Review of a minibinder against a Veillonella VRR-NUC domain protein

The binder covered a largely hydrophobic surface on its target, a VRR-NUC domain protein from Veillonella. Strands bearing aromatic and branched side chains formed the floor of this site, bordered by loops and part of a helix. All structures and outcomes here were computed rather than measured, with each effect resting on how a predicted interface was rated.

Target sequence: MEWTEKEIEKRLTFNLKKEGCLVYKFISPNNAGVPDRIVIYPGGRVDFIELKTLSGRLSPLQARQIEKLKRIGANVDIVVGLAGADAYLEKVRDAISAARLSETSD

Starting sequence of the 68-residue minibinder: SSEELRKRLEKIAEKMEKLEKKGYKFSEDFVEIFKVLQEAADSPIAKNFLSLAAAMEERLDELLEEMS

Predicted starting complex, target first:
């Protein structure tokens, strides 16, 4: 069963905020093809993410804008479906844990 | 560096003001991102926000071109 983009967004946003992340909508839907969410981790890592359903596709404009962001060094993820959102969340949890361990080394 | 982010923020603020004078209204999230960048500029993690600031300025340039 395919979740809607809105349902995936709500689940992911809720869980990211529980991890201490800030989550913002960067661009209104249907504007310019840029990734539409910003995730800021505890510690200040910044990700641009584009959420798609399993049947969703990147437009040519979205693909070009993502390529441009990557060229300037931005972290960009394309998050596909519920499984993609859960995998992204695990990556976030792992990154936060790794940063925490680094800070506490003696 | 903090200096690089601060210089970018000055340009962003100027462009946002120009758009507001033309009647453009920024979303709450866009304004909140700007506030986050202002705080980041005074922190040791300022470098992490340079790509976001660059993306914001590019978007503002696109909007200014559309409204010219």
């Amino acid at each position: 069963m395919e979740w809607t983009e809105k349902e995936i967004e709500k689940r992911l946003t809720f869980n990211l905020k529980k991890e201490g992340c800030l989550v913002y909508k960067f661009i209104s839907p249907n504007n310019a093809g840029v990734p539409d969410r910003i995730v800021i981790y505890p510690g200040g890592r910044v990700d641009f993410i584009e959420l798609k359903t399993l049947s969703g596709r990147l437009s040519p404009l979205q693909a070009r804008q993502i390529e441009k962001l990557k060229r300037i060094g931005a972290n960009v993820d394309i998050v596909v479906g519920l499984a993609g959102a859960d995998a992204y969340l695990e990556k976030v949890r792992d990154a936060i844990s790794a940063a925490r361990l680094s800070e506490t080394s003696d | 560096s903090s200096e690089e982010l601060r210089k970018r923020l000055e340009k962003i603020a100027e462009k946002m003001e120009k758009l507001e004078k033309k009647g453009y209204k920024f979303s709450e999230d866009f304004v909140e991102i700007f506030k986050v960048l202002q705080e980041a500029a005074d922190s040791p993690i300022a470098k992490n926000f340079l790509s976001l600031a660059a993306a914001m300025e590019e978007r503002l340039d696109e909007l200014l071109e559309e409204m010219s």

At the start, Asp29, Glu32, Ile33 and Val36 of the binder's second helix gathered around target Tyr24, and Asp29 hydrogen-bonded to the backbone of target Lys25. From the binder's third helix, Phe49, Leu52 and Ala55 covered target Phe26, Ile38, Ile40, Val46 and Phe48. Binder Asn48 hydrogen-bonded to the backbone of target Gly44, and binder Glu58 formed a salt bridge with target Lys68. Each step applied edits to the incumbent, the best binder up to that point.

Step 1 put leucine in place of Ile33, proline in place of Ser51 and methionine in place of Glu66, giving a binder predicted to be better than the start. Leu33 kept its contact with target Tyr24 and added Ile38. In the third helix, Pro51 lay against target Ile72 and Ala74 as serine had, while Met66 reached target Asn30 where glutamate had found no steady partner. Added nonpolar contact plausibly helped, though no edit was isolated. All three were carried forward.

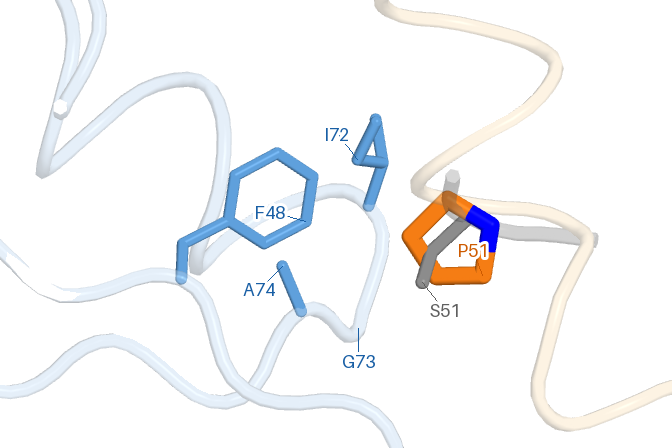
Proline (orange) in place of Ser51 (gray), with target Phe48, Ile72, Gly73 and Ala74 (blue). In every panel, a dashed line is a polar contact in that particular model; the text goes by what most predictions agree on, which may be fewer bonds.

Step 2 evaluated leucine in place of Glu32, lysine in place of Glu62 and serine in place of Met66. This binder was predicted to bind far more weakly than the incumbent and was dropped. It could not be placed reliably, leaving only the old contacts as evidence. Glu32 had rested on target Tyr24, Glu62 had grazed target Ala32, and serine may have been too short to replace methionine against target Asn30.

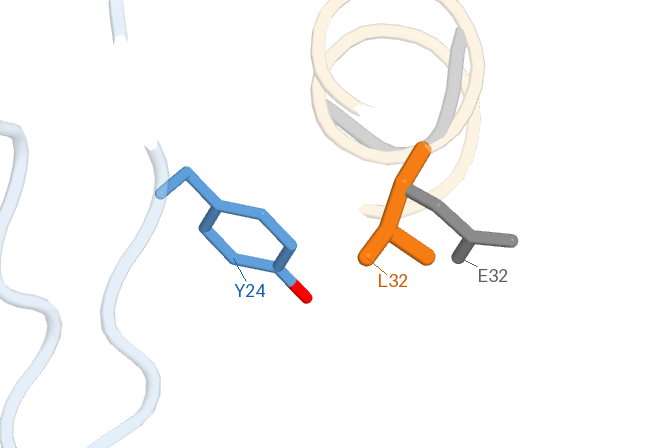
Leucine in place of Glu32, overlaid on the incumbent's pose beside target Tyr24.

With methionine in place of Asp29, aspartate in place of Asn48, lysine in place of Arg59 and aspartate in place of Glu62, affinity was expected to fall sharply in step 3. The incumbent stayed. Asp29, Asn48 and Arg59 had hydrogen-bonded to target Lys25, Gly44 and Ser28 respectively, so several polar anchors may have gone together, although no dependable pose emerged to show it.

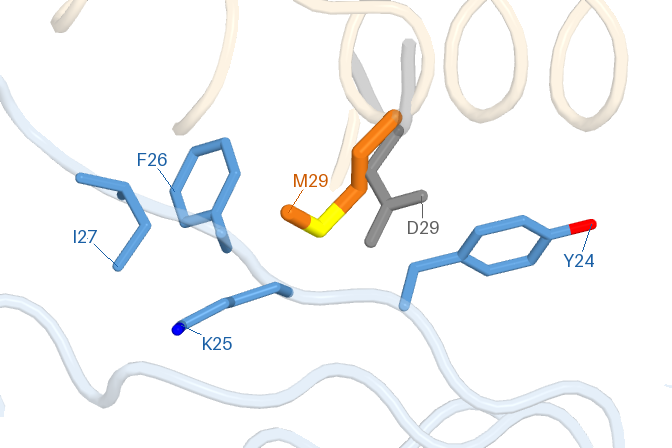
Methionine in place of Asp29, overlaid on the incumbent's pose with target Tyr24 through Ile27.

In predicted binding, step 4, with methionine in place of Glu32, phenylalanine in place of Leu33, methionine in place of Asn48 and threonine in place of Arg59, was a large setback and was discarded. The edits altered both the cluster around target Tyr24 and the partners of target Gly44 and Ser28. With the binder's position uncertain, the cause remained open.

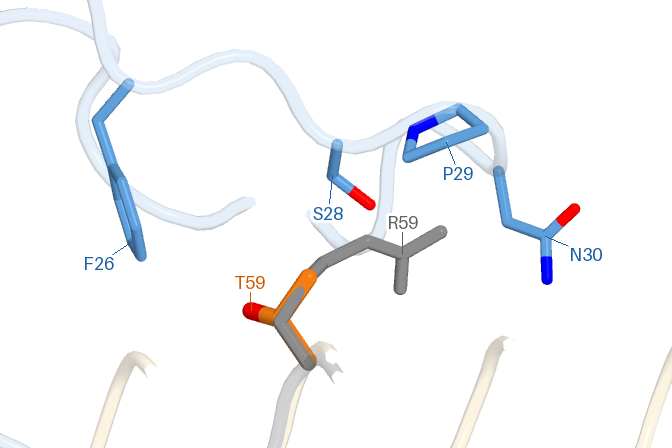
Threonine in place of Arg59, overlaid on the incumbent's pose with target Phe26, Ser28, Pro29 and Asn30.

Step 5 put glutamate in place of Ala54 and valine in place of Arg59, and the modelled binder was much poorer than the incumbent. Both sat in the third helix. Glu54 pressed against target Ile72, which alanine had only brushed, setting a charge beside a hydrophobic side chain. Val59 met target Phe26 but gave up arginine's hydrogen bond to target Ser28 and its contact with Pro29. Either could explain the loss, and neither was kept.

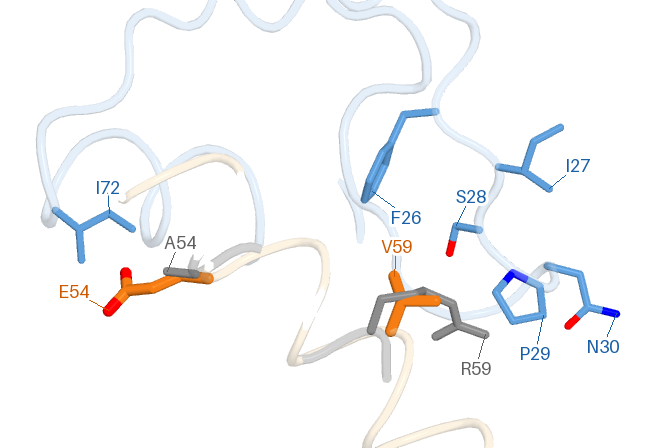
Valine in place of Arg59 and glutamate in place of Ala54, with target Phe26 through Asn30 and Ile72.

Step 6 tested tryptophan in place of both Leu33 and Glu58, with isoleucine in place of Leu63. The variant was computed to bind far more weakly and was set aside. Its pose was unresolved, but tryptophan may have crowded the space by target Tyr24 and Ile38, and it could not reproduce the salt bridge to target Lys68. Leu63 had leaned on target Pro29.

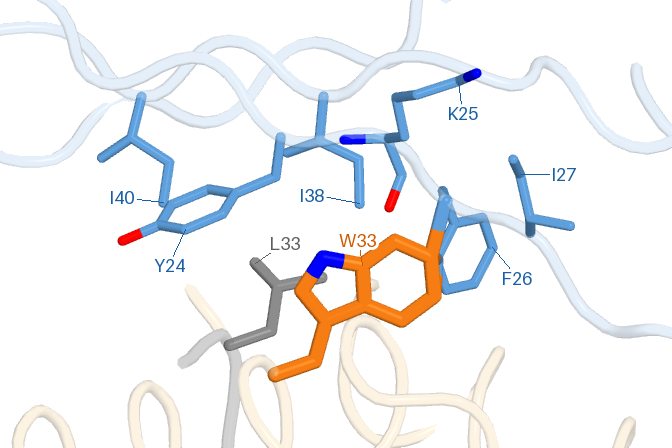
Tryptophan in place of Leu33, with target Tyr24 through Ile27, Ile38 and Ile40.

Given methionine in place of Glu32, arginine in place of Val36 and tryptophan in place of Leu52, predicted affinity dropped steeply in step 7, and the incumbent held. Leu52 had fitted against target Ile38 and Phe48, where a bulky ring may not have had room. Arginine also brought charge to a nonpolar contact with target Tyr24. No trustworthy structure was available to check either idea.

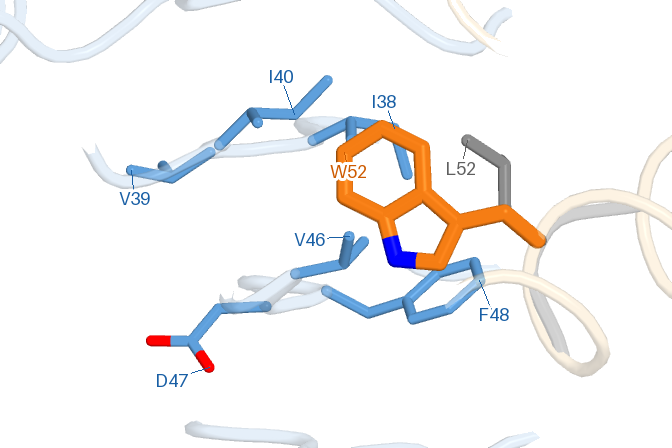
Tryptophan in place of Leu52, overlaid on the incumbent's pose with target Ile38, Ile40, Val46 and Phe48.

Step 8, with leucine in place of Glu32, aspartate in place of Glu62 and phenylalanine in place of Met66, was a long way backward in modelled binding and was not retained. As in step 2, the binder found no clear position. The shared Leu32 suggested that the spot beside target Tyr24 preferred glutamate, but both steps had also replaced binder Glu62 and Met66.

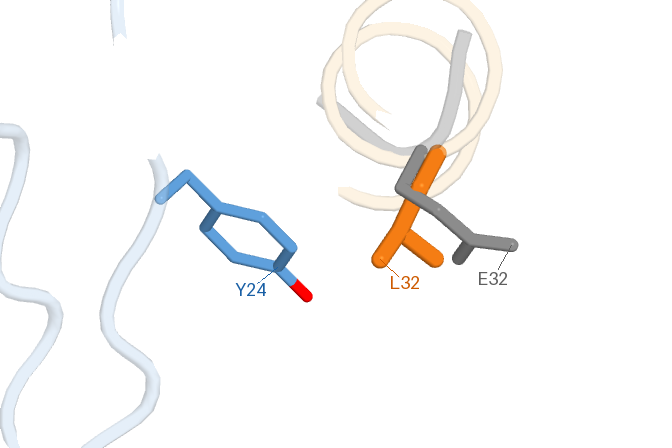
Leucine in place of Glu32, superimposed on the incumbent's pose next to target Tyr24.

Step 9 put tryptophan in place of Asp29, serine in place of Ile45 and methionine in place of Leu52, making a far poorer binder by prediction. It had no reliable pose and was dropped. Ile45, in a binder loop, had only skimmed target Gly43 and Gly44, so likelier causes were the loss of aspartate's bond to target Lys25 or of leucine's fit on the strands.

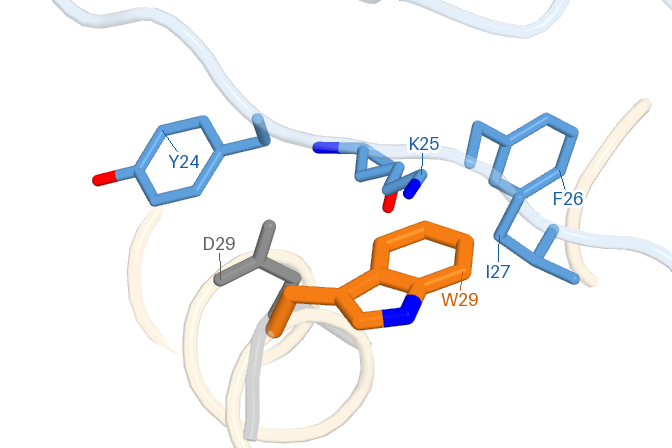
Tryptophan in place of Asp29, overlaid on the incumbent's pose with target Tyr24 through Ile27.

Step 10 evaluated methionine in place of both Asp29 and Arg59. This binder was expected to bind much more weakly, and the incumbent remained. Its placement was uncertain, but methionine is a poor substitute for the groups that had hydrogen-bonded to target Lys25 and Ser28, suggesting that this stretch needed a polar partner at one or both sites.

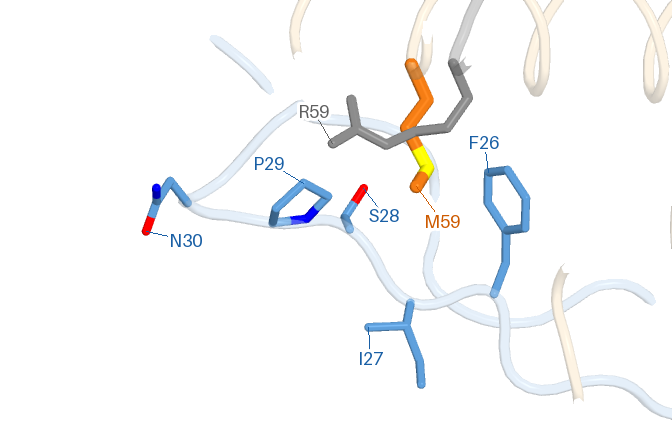
Methionine in place of Arg59, with target Phe26 through Asn30.

With valine in place of Ile45, valine in place of Ala55, histidine in place of Arg59 and lysine in place of Glu65, affinity was predicted to increase in step 11. Val55 offered more hydrocarbon to the rings that alanine had touched, target Phe26 and Phe48. His59 preserved the hydrogen bond to target Ser28 while trading contact with target Pro29 for Phe26. These seemed the likeliest contributors, since Val45 stayed marginal and Lys65 had no steady contact. All four were carried forward.

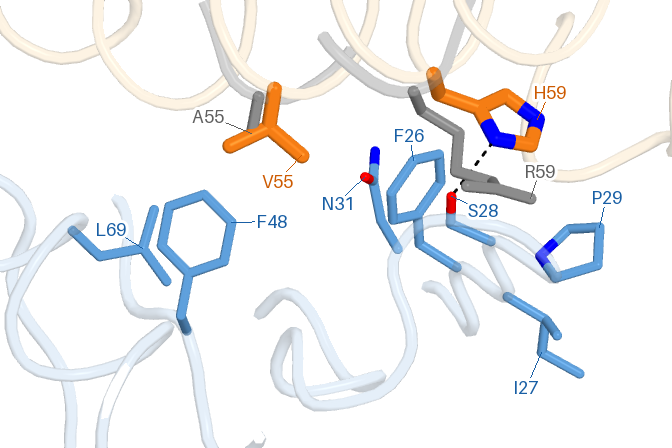
Histidine in place of Arg59 and valine in place of Ala55, with target Phe26 through Pro29, Asn31, Phe48 and Leu69.

In computed binding, step 12, with histidine in place of Asp29, valine in place of Phe30, asparagine in place of Val45 and alanine in place of Leu52, was a major loss and was rejected. Phe30 had covered target Phe26, and Leu52 target Ile38 and Phe48. Shrinking both probably hollowed out the interface, though the new contacts could not be established.

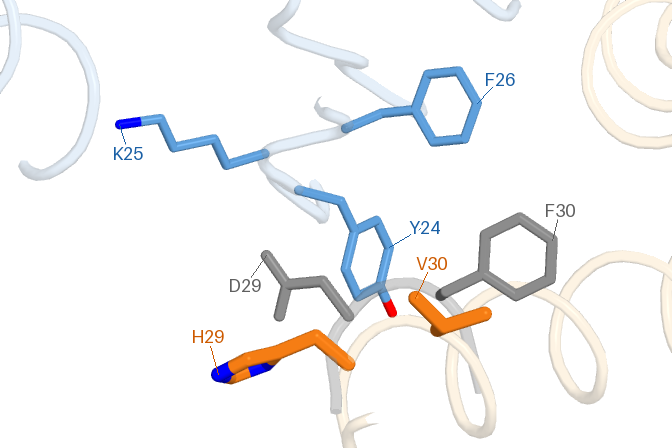
Histidine in place of Asp29 and valine in place of Phe30, overlaid on the incumbent's pose with target Tyr24, Lys25 and Phe26.

Step 13 put phenylalanine in place of Asp29, isoleucine in place of Glu32, leucine in place of Asn48 and lysine in place of Glu62, for a binder predicted to be far poorer. It lacked a credible pose and was discarded. Neither the phenylalanine nor the leucine side chain could hydrogen-bond to the target backbone at Lys25 or Gly44, which may explain the result.

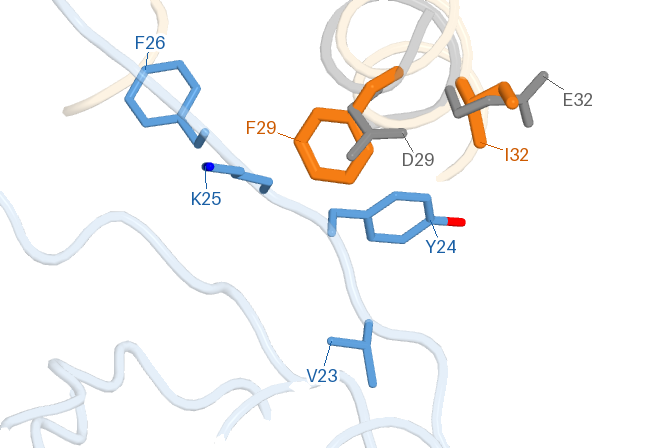
Phenylalanine in place of Asp29 and isoleucine in place of Glu32, overlaid on the incumbent's pose with target Val23 through Phe26.

Step 14 tested phenylalanine in place of Glu32, isoleucine in place of both Leu33 and Pro51, and asparagine in place of Glu62. This binder was modelled to bind more weakly and was not kept. Phe32 stayed on target Tyr24, and Ile33 exchanged target Ile38 for Phe26. Ile51 added target Phe48 and Gly73, while Asn62 hydrogen-bonded to target Asn30 and Asn31. Losing target Ile38 may have mattered, but these mostly richer contacts did not explain the decline.

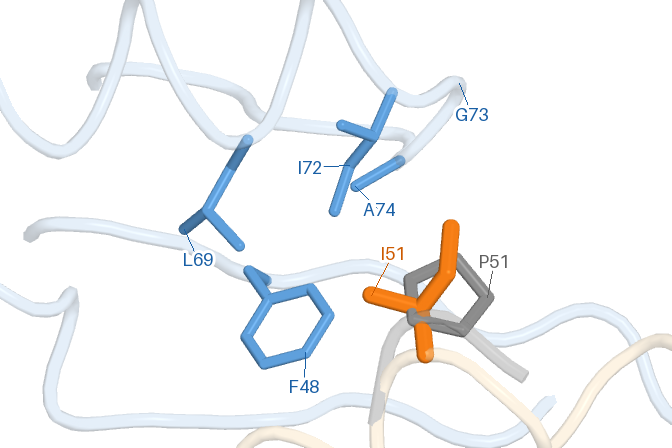
Isoleucine in place of Pro51, with target Phe48, Leu69, Ile72, Gly73 and Ala74.

Given phenylalanine in place of Asp29, asparagine in place of Val45, aspartate in place of Phe49 and serine in place of Met66, expected affinity decreased greatly in step 15, and the incumbent stood. The binder took a different pose. Phe29 lay near target Leu54 and Leu58, Asn45 bonded to target Gly73 and Asn75, and Asp49 paired with target Lys70. A carboxylate presumably suited the old hydrophobic site at target Ile40 and Val46 poorly.

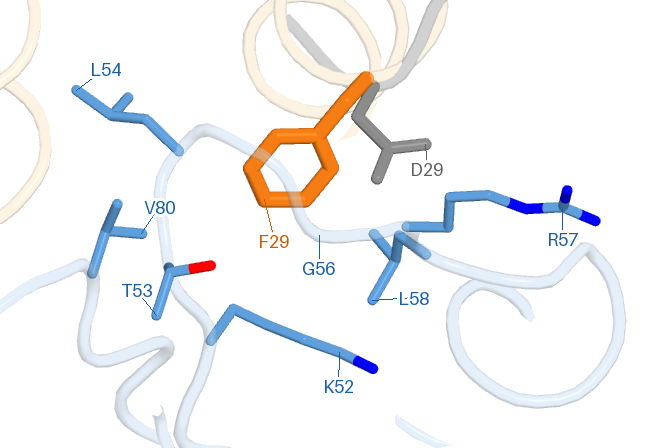
Phenylalanine in place of Asp29, with the incumbent overlaid on the variant's pose near target Lys52, Leu54, Gly56, Arg57 and Leu58.

Step 16, with aspartate in place of Ser27 and arginine in place of Glu62, was an improvement in predicted binding. Glu62 had simply touched target Asn30, whereas the longer, donor-rich Arg62 hydrogen-bonded to that residue's backbone and to target Asn31. Binder Glu58 also gained a bond to target Asn31. This network was a plausible cause, although Asp27, in a binder loop without steady target contact, could have helped indirectly. Both edits were carried forward.

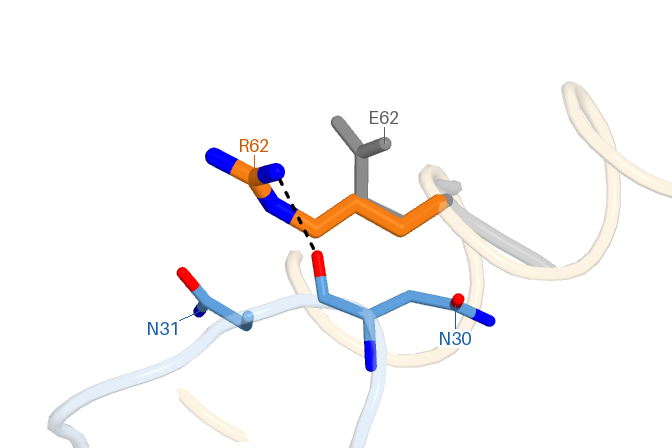
Arginine in place of Glu62, with target Asn30 and Asn31.

Step 17 put alanine in place of Lys21, isoleucine in place of Val36 and alanine in place of Arg62, giving a binder predicted to be about level with the incumbent, which stayed. Position 21, in the first helix, had no steady target contact either way. Ala62 lost arginine's hydrogen bonds and binder Met66 left target Asn30, while Ile36 reached target Ile40 as well as Tyr24. Either the added packing offset the losses or those bonds contributed less than they appeared to.

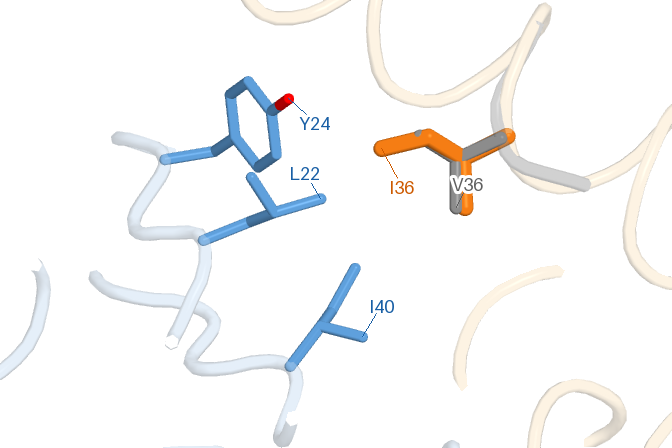
Isoleucine in place of Val36, with target Leu22, Tyr24 and Ile40.

The best design was therefore that of step 16, which also held the edits of steps 1 and 11. Its interface was modelled with confidence, and it was predicted to bind far better than the start.

Final sequence: SSEELRKRLEKIAEKMEKLEKKGYKFDEDFVELFKVLQEAADSPVAKNFLPLAAVMEEHLDRLLKMMS

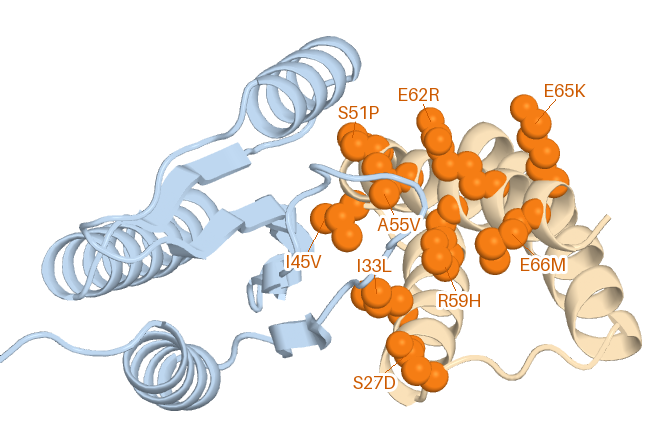
The final complex, with the target pale blue, the binder pale orange and side chains that differ from the start as orange spheres.

The predictions favored a closely fitted hydrophobic center. Binder Leu33 and Val36 covered target Tyr24, binder Phe30 and Val55 covered target Phe26, and binder Phe49 and Leu52 spanned target Ile38, Ile40, Val46 and Phe48, with binder Pro51 against target Ile72. Around this center they favored specific polar partners on the binder: Asp29 and Asn48 for the target backbone, Glu58 for target Lys68, histidine or arginine at 59 for target Ser28 and, less certainly, Arg62 for target Asn30 and Asn31.

They disfavored every variant that replaced binder Asp29, Asn48 or Leu52, made position 32 hydrophobic, put an aromatic ring at 33 or put a charge at 49. Those edits always came with others, so each caution is an inference. Overall, the predictions favored modest gains in packing that left the hydrogen bonds to target Lys25, Ser28 and Gly44 intact.